The target is L1c from Saccharomycetales.

Target sequence: MKKQKIVRSLTVDVTSPTENGVFDPASYSKYLIDHIKVDGAVGNLGKAIEVTEDGSIVTVVATAKFSGKYLKYLTKKYLKKNQLRDWIRFISIRQNQYKLVFYQVTPEEADEDEDEE

Starting nanobody, numbered sequentially along the chain like the target: QVQLQESGGGLVQAGGSLRLSCAASGSGFRIILMGWYRQAPGKQRELVAVIIGEFITYADSVKGRFTISRDNAKNTVYLQMDSLRPEDTAVYYCNALVRRKRLQKYWGQGTQVTVSS

Computed backbone of the complex, before any changes:
């Protein structure tokens, strides 16, 4: 049984760290291009995965299997490589829509950091 | 709330040095990052340097000549400017991203740096 083709568009809004001078959308896009594995191999995007940036919005268009969890994993690796993981979180706004934010603190929200591990 | 006060600007001959300081005052906040921007007459404001934790970014035009540093005990950021050029003439603005109940961005009033040939 042939796999059904699924086209998904996942976006990462990197506006906040970019406006604060600590994040380069082009560098992040290149990192994704260079590190996304297709059929177990990096550098094998072909037509299956396209990564673009438009200002501070980075978009991954996928016809191969590509999950938000995998995008989160790669993004956390990128943040760690750039010594930013302690300061910037990858959060889900809604299905296939993500955002990079600095840790936010309110009295009621001081311990809501999801990526402490 | 949070107030940023720059100091250390002035007139200097090309090849000279200046050290800018920016102190953050107020209560009930934590500073996430601090940085320096500059704006020459008729030009857009541009990033000069920013520091968050151990991560530092410099504009290409100032690398090797400017050094940003931070004194966390005093909530103060410094910009050591060496080998100054006439092209460095601008109003320099201190910037901070501050965590209180939410993240907010604050700017200083600016300090003039003028580099004569």
């Amino acid at each position: 049984m042939k796999k059904q083709k699924i086209v998904r568009s996942l976006t990462v809004d990197v506006t906040s760290p970019t406006e604060n001078g600590v994040f380069d959308p082009a560098s992040y896009s290149k990192y994704l291009i260079d590190h996304i594995k297709v059929d177990g191999a990096v550098g094998n995007l072909g037509k299956a995965i396209e990564v673009t940036e438009d200002g501070s919005i980075v978009t991954v268009v996928a016809t191969a299997k590509f999950s938000g969890k995998y995008l989160k994993y790669l993004t956390k690796k990128y943040l760690k490589k750039n010594q930013l993981r302690d300061w910037i979180r990858f959060i889900s706004i809604r299905q296939n829509q993500y955002k990079l934010v600095f840790y936010q603190v309110t009295p009621e929200e001081a311990d809501e950091d999801e990526d402490e591990e | 709330q949070v107030q940023l006060q720059e100091s250390g600007g002035g007139l200097v001959q090309a090849g000279g040095s200046l050290r800018l300081s920016c102190a953050a005052s107020g209560s009930g906040f934590r500073i996430i990052l601090m940085g320096w921007y500059r704006q020459a007459p008729g030009k857009q404001r541009e990033l000069v340097a920013v520091i968050i934790g151990e991560f530092i970014t410099y504009a290409d035009s100032v690398k090797g000549r400017f050094t940003i540093s931070r004194d966390n005990a005093k909530n103060t950021v410094y910009l050591q400017m060496d080998s100054l050029r006439p092209e460095d003439t601008a109003v320099y603005y201190c910037n901070a991203l501050v965590r209180r109940k939410r993240l907010q961005k604050y700017w200083g009033q600016g300090t003039q740096v003028t580099v004569s040939s």

All structures and binding effects described here come from computational prediction, and none has been measured.

The first round makes the replacement L33S in CDR1. Relative to the baseline, the best design so far, it greatly weakens the predicted association. The binder's L33 rests against the target's N20 and F102, whereas the serine variant cannot be placed on the target with confidence. Serine is short and polar, so the likely loss is the nonpolar surface that leucine offers to the phenyl ring. The starting design remains the baseline.

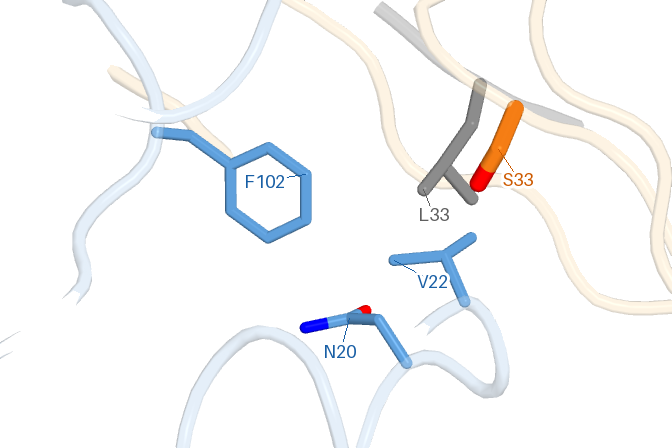
L33S near target residues N20, V22 and F102, with the old side chain in gray, the new one in orange and the target's residues in blue. Only one of the repeated predictions is pictured each time, with dashes for its possible hydrogen bonds; only those that persist from model to model count as bonds in the text.

If L33V is made instead, the binder is expected to bind much worse. Again no reliable complex emerges to replace the one in which leucine meets the target's N20 and F102. Valine is hydrophobic, but it is one carbon shorter and branches next to the backbone. Together with serine, it suggests that this position needs reach and shape as well as nonpolar character. L33 stays.

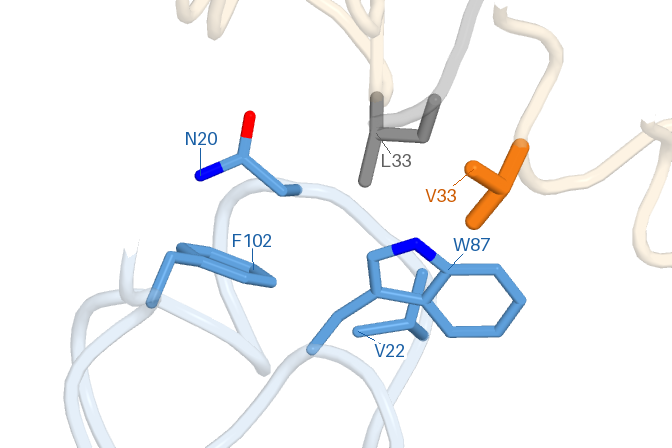
L33V with target residues N20, V22, W87 and F102.

For R30E, also in CDR1, predicted binding is higher. Neither the arginine nor the glutamate keeps up a contact with the target, so contacts do not explain the gain. Reversing a charge could alter long-range electrostatics or the conformation of the loop, but both ideas are conjecture. E30 enters the baseline.

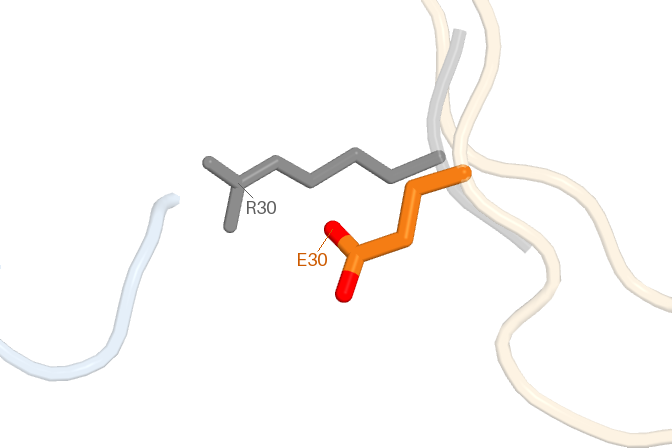
R30E, with no target residue near enough to be drawn.

The next round combines G53E+T57Q in CDR2, which sharply weakens the modelled association. The binder's G53 only grazes the target's W87, while E53 lies against it. At binder position 57, a faint contact with the target's G21 becomes faint contacts with G21 and V22. Meanwhile the binder's I52 loses its hold on the target's V22 and F102. A side chain in place of glycine may crowd the tryptophan and dislodge its neighbour, although this round cannot separate the two replacements. Neither is kept.

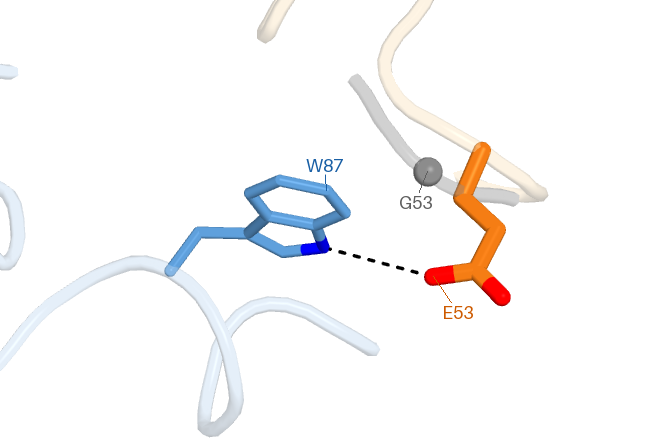
G53E beside target residue W87.

If E54G+L103N is introduced, changing CDR2 and CDR3, the binder is predicted to bind far worse. It also docks differently. The binder's E54 had brushed the target's Q83, whereas the backbone of G54 hydrogen-bonds to the target's N20. The binder's L103 had leaned on the target's F102 and Q104, whereas N103 sits against the target's N82, bonds to that residue's backbone and uses its own backbone to bond to Q83. These hydrogen bonds belong to another arrangement and apparently do not make up for the contacts given up. The baseline is unchanged.

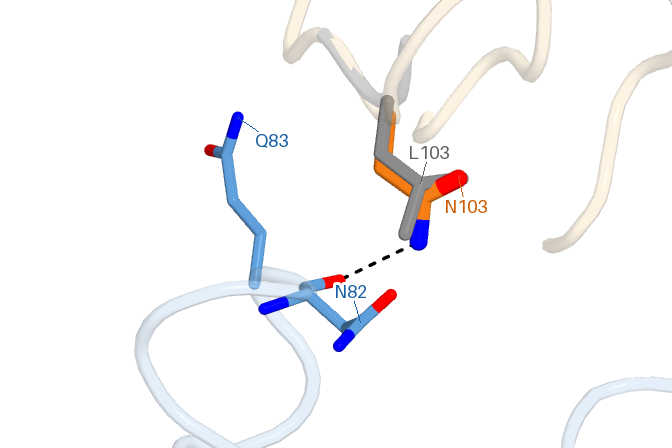
L103N with target residues N82 and Q83, the old binder being laid onto the new pose.

For I52H, computed binding is much lower. The binder's I52, in CDR2, touches three hydrophobic target residues at once: V22, W87 and F102. With histidine, the binder has no dependable placement. A flat, polar ring is probably a poor substitute for an aliphatic side chain fitted among these groups, and isoleucine is retained.

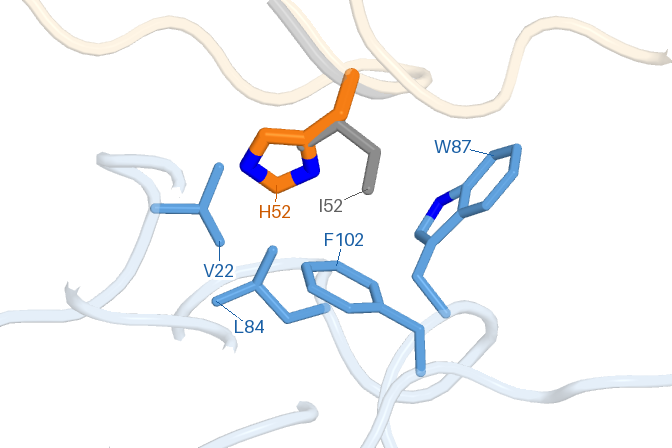
I52H laid onto the earlier design's pose, with target residues V22, L84, W87 and F102.

Relative to the baseline, T57N strengthens the predicted association. Where threonine merely skims the target's G21, asparagine forms a hydrogen bond to its backbone. Glycine has no side chain to grip, but its backbone is accessible to a well-placed amide. Nearby, the binder's E54 gains a hydrogen bond to the target's Q83, and the binder's F55 loses contact with the target's N82. The two new bonds plausibly account for the gain, and N57 is carried forward with E30.

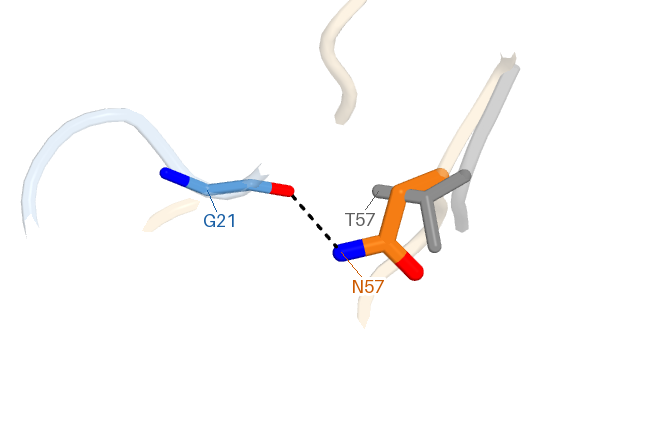
T57N beside target residue G21.

If F55D is made in CDR2, the binder is expected to bind much less well. The binder's F55 covers the target's V22 and L84, and with aspartate the complex can no longer be modelled with confidence. The replacement removes a broad hydrophobic face and brings a carboxylate to side chains that cannot compensate for its loss of water, which is the likely cost. F55 stays.

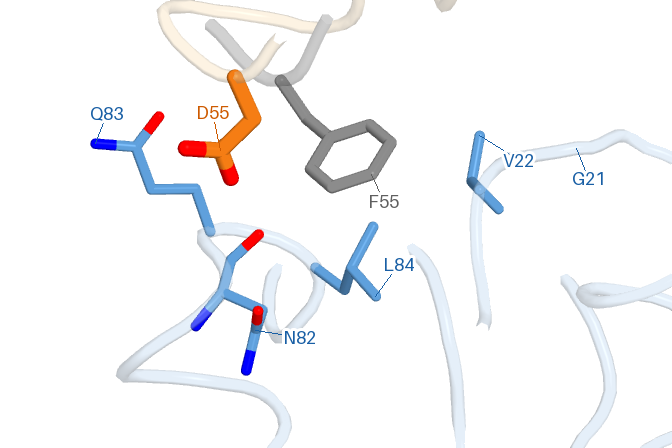
F55D with target residues G21, V22, N82, Q83 and L84.

For I32L+L103K, in CDR1 and CDR3, predicted binding is far lower. In the baseline, the binder's I32 meets the target's W87, and the binder's L103 meets the target's F102 and Q104. The variant yields no trustworthy complex. One replacement moves a branch point beside the tryptophan and the other adds a charge beside the phenylalanine, so either or both could be responsible. Both are discarded.

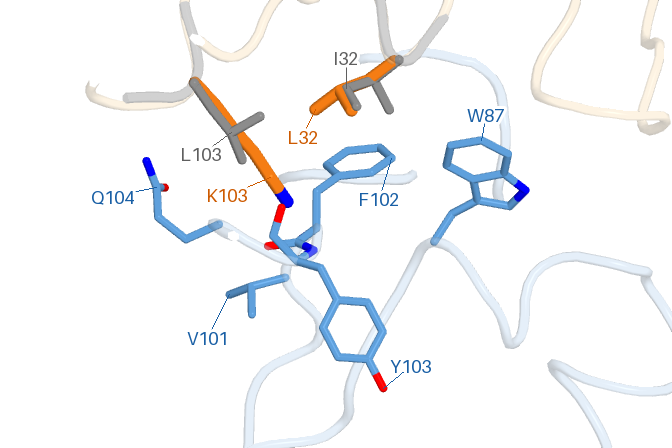
I32L+L103K laid onto the earlier design's pose, with target residues W87, V101, F102, Y103 and Q104.

Relative to the baseline, I52M leaves the modelled association essentially unaltered. Methionine reaches the same target residues as isoleucine, V22, W87 and F102, although the bond from the binder's E54 to the target's Q83 disappears. Set beside histidine, this suggests that the site accepts different shapes provided the side chain is nonpolar and large enough. With no clear gain, the baseline keeps I52.

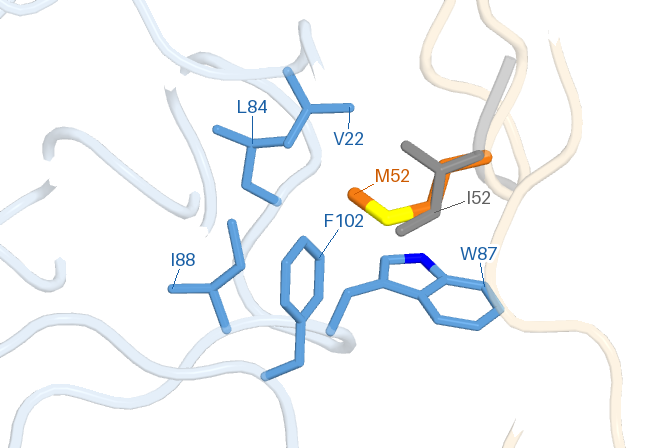
I52M among target residues V22, L84, W87, I88 and F102.

If L33T+I52T is introduced, the binder is predicted to bind much worse. The binder's L33, which in this baseline lies against the target's N20, gives way to a threonine that touches the target's F102. The binder's T52 keeps the target's W87 but no longer reaches V22 or F102, and the bond between binder E54 and target Q83 is lost as well. Their separate shares are unknown, but both replacements are smaller and more polar, consistent with a need for hydrophobic bulk at these positions. Neither is adopted.

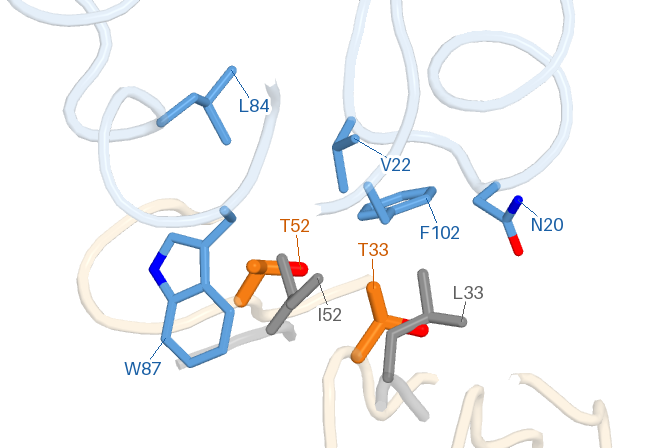
L33T+I52T with target residues N20, V22, L84, W87 and F102.

For I32V+L97R, in CDR1 and CDR3, computed binding is much lower. The partners do not change: binder position 32 still meets the target's W87, and binder position 97 still meets the target's F102. Contacts alone therefore do not explain the drop. Valine may cover less of the tryptophan, or arginine's charge may be costly in nonpolar surroundings. The baseline stands.

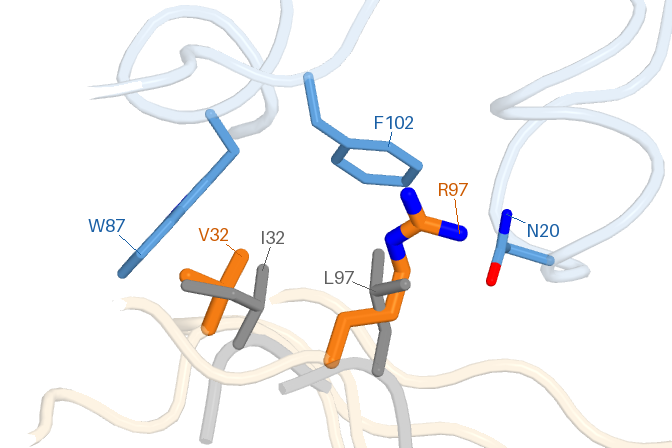
I32V+L97R with target residues N20, W87 and F102.

Relative to the baseline, N57Q weakens the predicted association. The hydrogen bond to the backbone of the target's G21 is replaced by a glancing contact. Glutamine carries the same amide one methylene farther out, so the bond appears to depend on side-chain length. Neither threonine nor glutamine makes it, and N57 is retained.

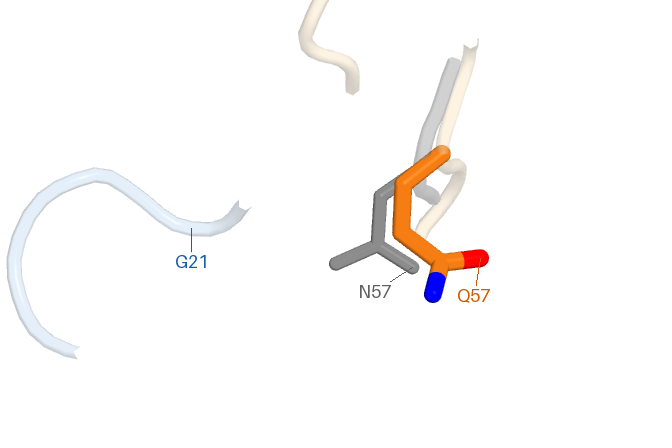
N57Q beside target residue G21.

If F55Y+L97I is made, the binder is expected to bind worse. The binder's Y55 still covers the target's V22 and L84, and the binder's I97 adds the target's N20 to the existing contact with F102. The bond from binder E54 to target Q83 is lost, but it also vanishes with I52M at little predicted cost, so it is a doubtful explanation. The added hydroxyl or the altered branching may fit less well. The pair is set aside.

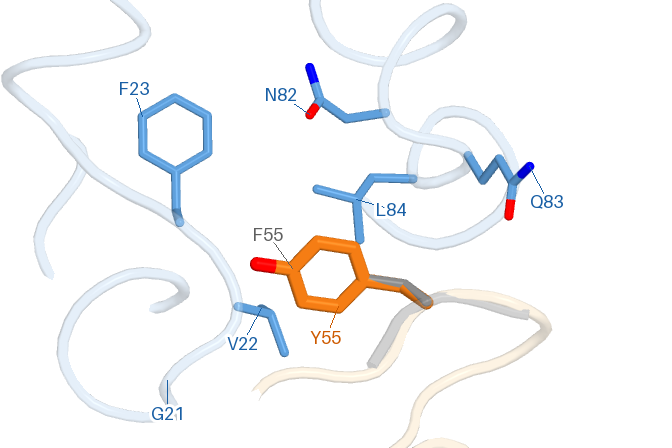
F55Y with target residues G21, V22, F23, N82, Q83 and L84.

For L97M+R102Y, both in CDR3, predicted binding is higher. The binder's M97 lies against the target's F102 as leucine did, and the binder's Y102, like the arginine before it, only just reaches the target's Q104. The new feature is a hydrogen bond from the backbone of the binder's L103 to the target's Q104. A flexible methionine and a neutral neighbour may let the loop settle more closely, but neither replacement can be credited alone. Both join the baseline.

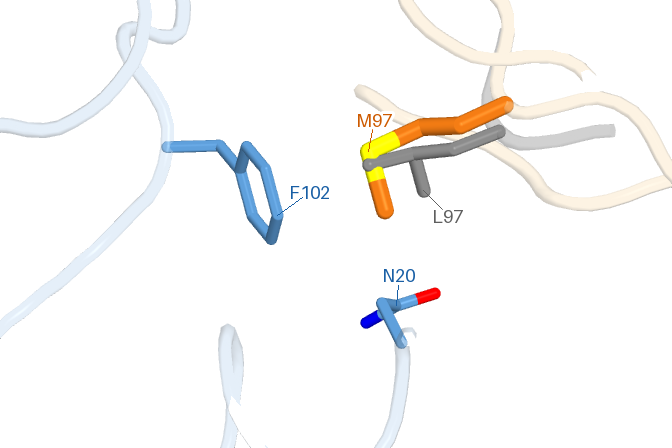
L97M with target residues N20 and F102.

Relative to this baseline, M97F weakens the modelled association. The binder's new phenylalanine keeps contact with the target's F102 and also touches the target's N20, so an additional partner need not mean a better fit. The rigid ring may be too bulky for a space that methionine can adapt to. M97 stays.

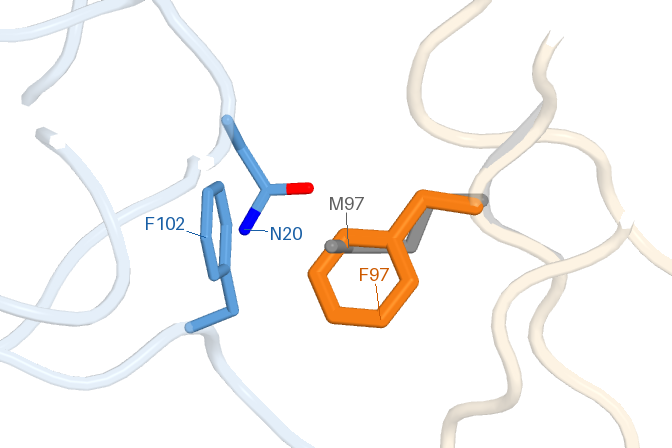
M97F with target residues N20 and F102.

The best design overall carries R30E+T57N+L97M+R102Y. It is predicted to bind far better than the starting nanobody, and its interface is modelled with confidence.

Final sequence: QVQLQESGGGLVQAGGSLRLSCAASGSGFEIILMGWYRQAPGKQRELVAVIIGEFINYADSVKGRFTISRDNAKNTVYLQMDSLRPEDTAVYYCNAMVRRKYLQKYWGQGTQVTVSS

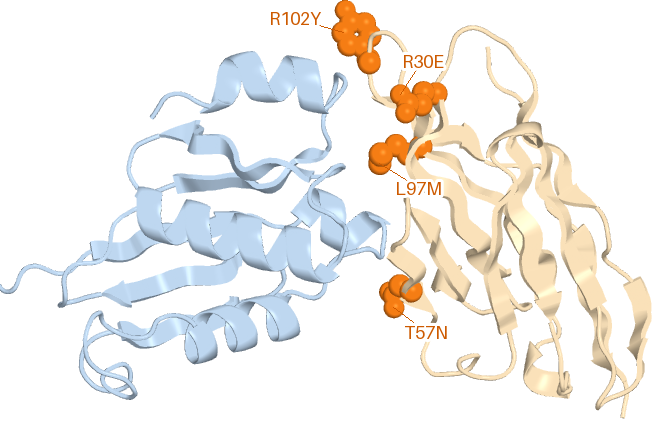
The whole final complex, with the target in pale blue, the binder in pale orange and the side chains that differ from the start as orange spheres.

The predictions favor a binder that covers the hydrophobic patch formed by the target's strand residue F102 and loop residues V22, L84 and W87. Binder position 52 spans V22, W87 and F102 and suits isoleucine or methionine. Around it, the preferred binder has leucine at 33 and methionine at 97 against the target's F102, and phenylalanine at 55 over the target's V22 and L84. It also retains I32 against the target's W87, V50 against G21 and V22, and L103 against F102 and Q104, although none of these three is tested alone.

At the rim, the predictions favor precisely placed hydrogen bonds, most clearly from an asparagine at binder position 57 to the backbone of the target's G21. In the best model, the binder's E54 also bonds to the target's Q83, the backbone of its L103 to the target's Q104, and its R99 to the backbone of the target's Y103 and V105. Glutamate is preferred to arginine at binder position 30 for reasons the contacts leave open, and tyrosine at binder position 102 is supported only in company with M97. The predictions argue against shortening the binder's side chain at 33, placing polar or charged groups on the hydrophobic patch, lengthening the amide at 57 and putting phenylalanine at 97.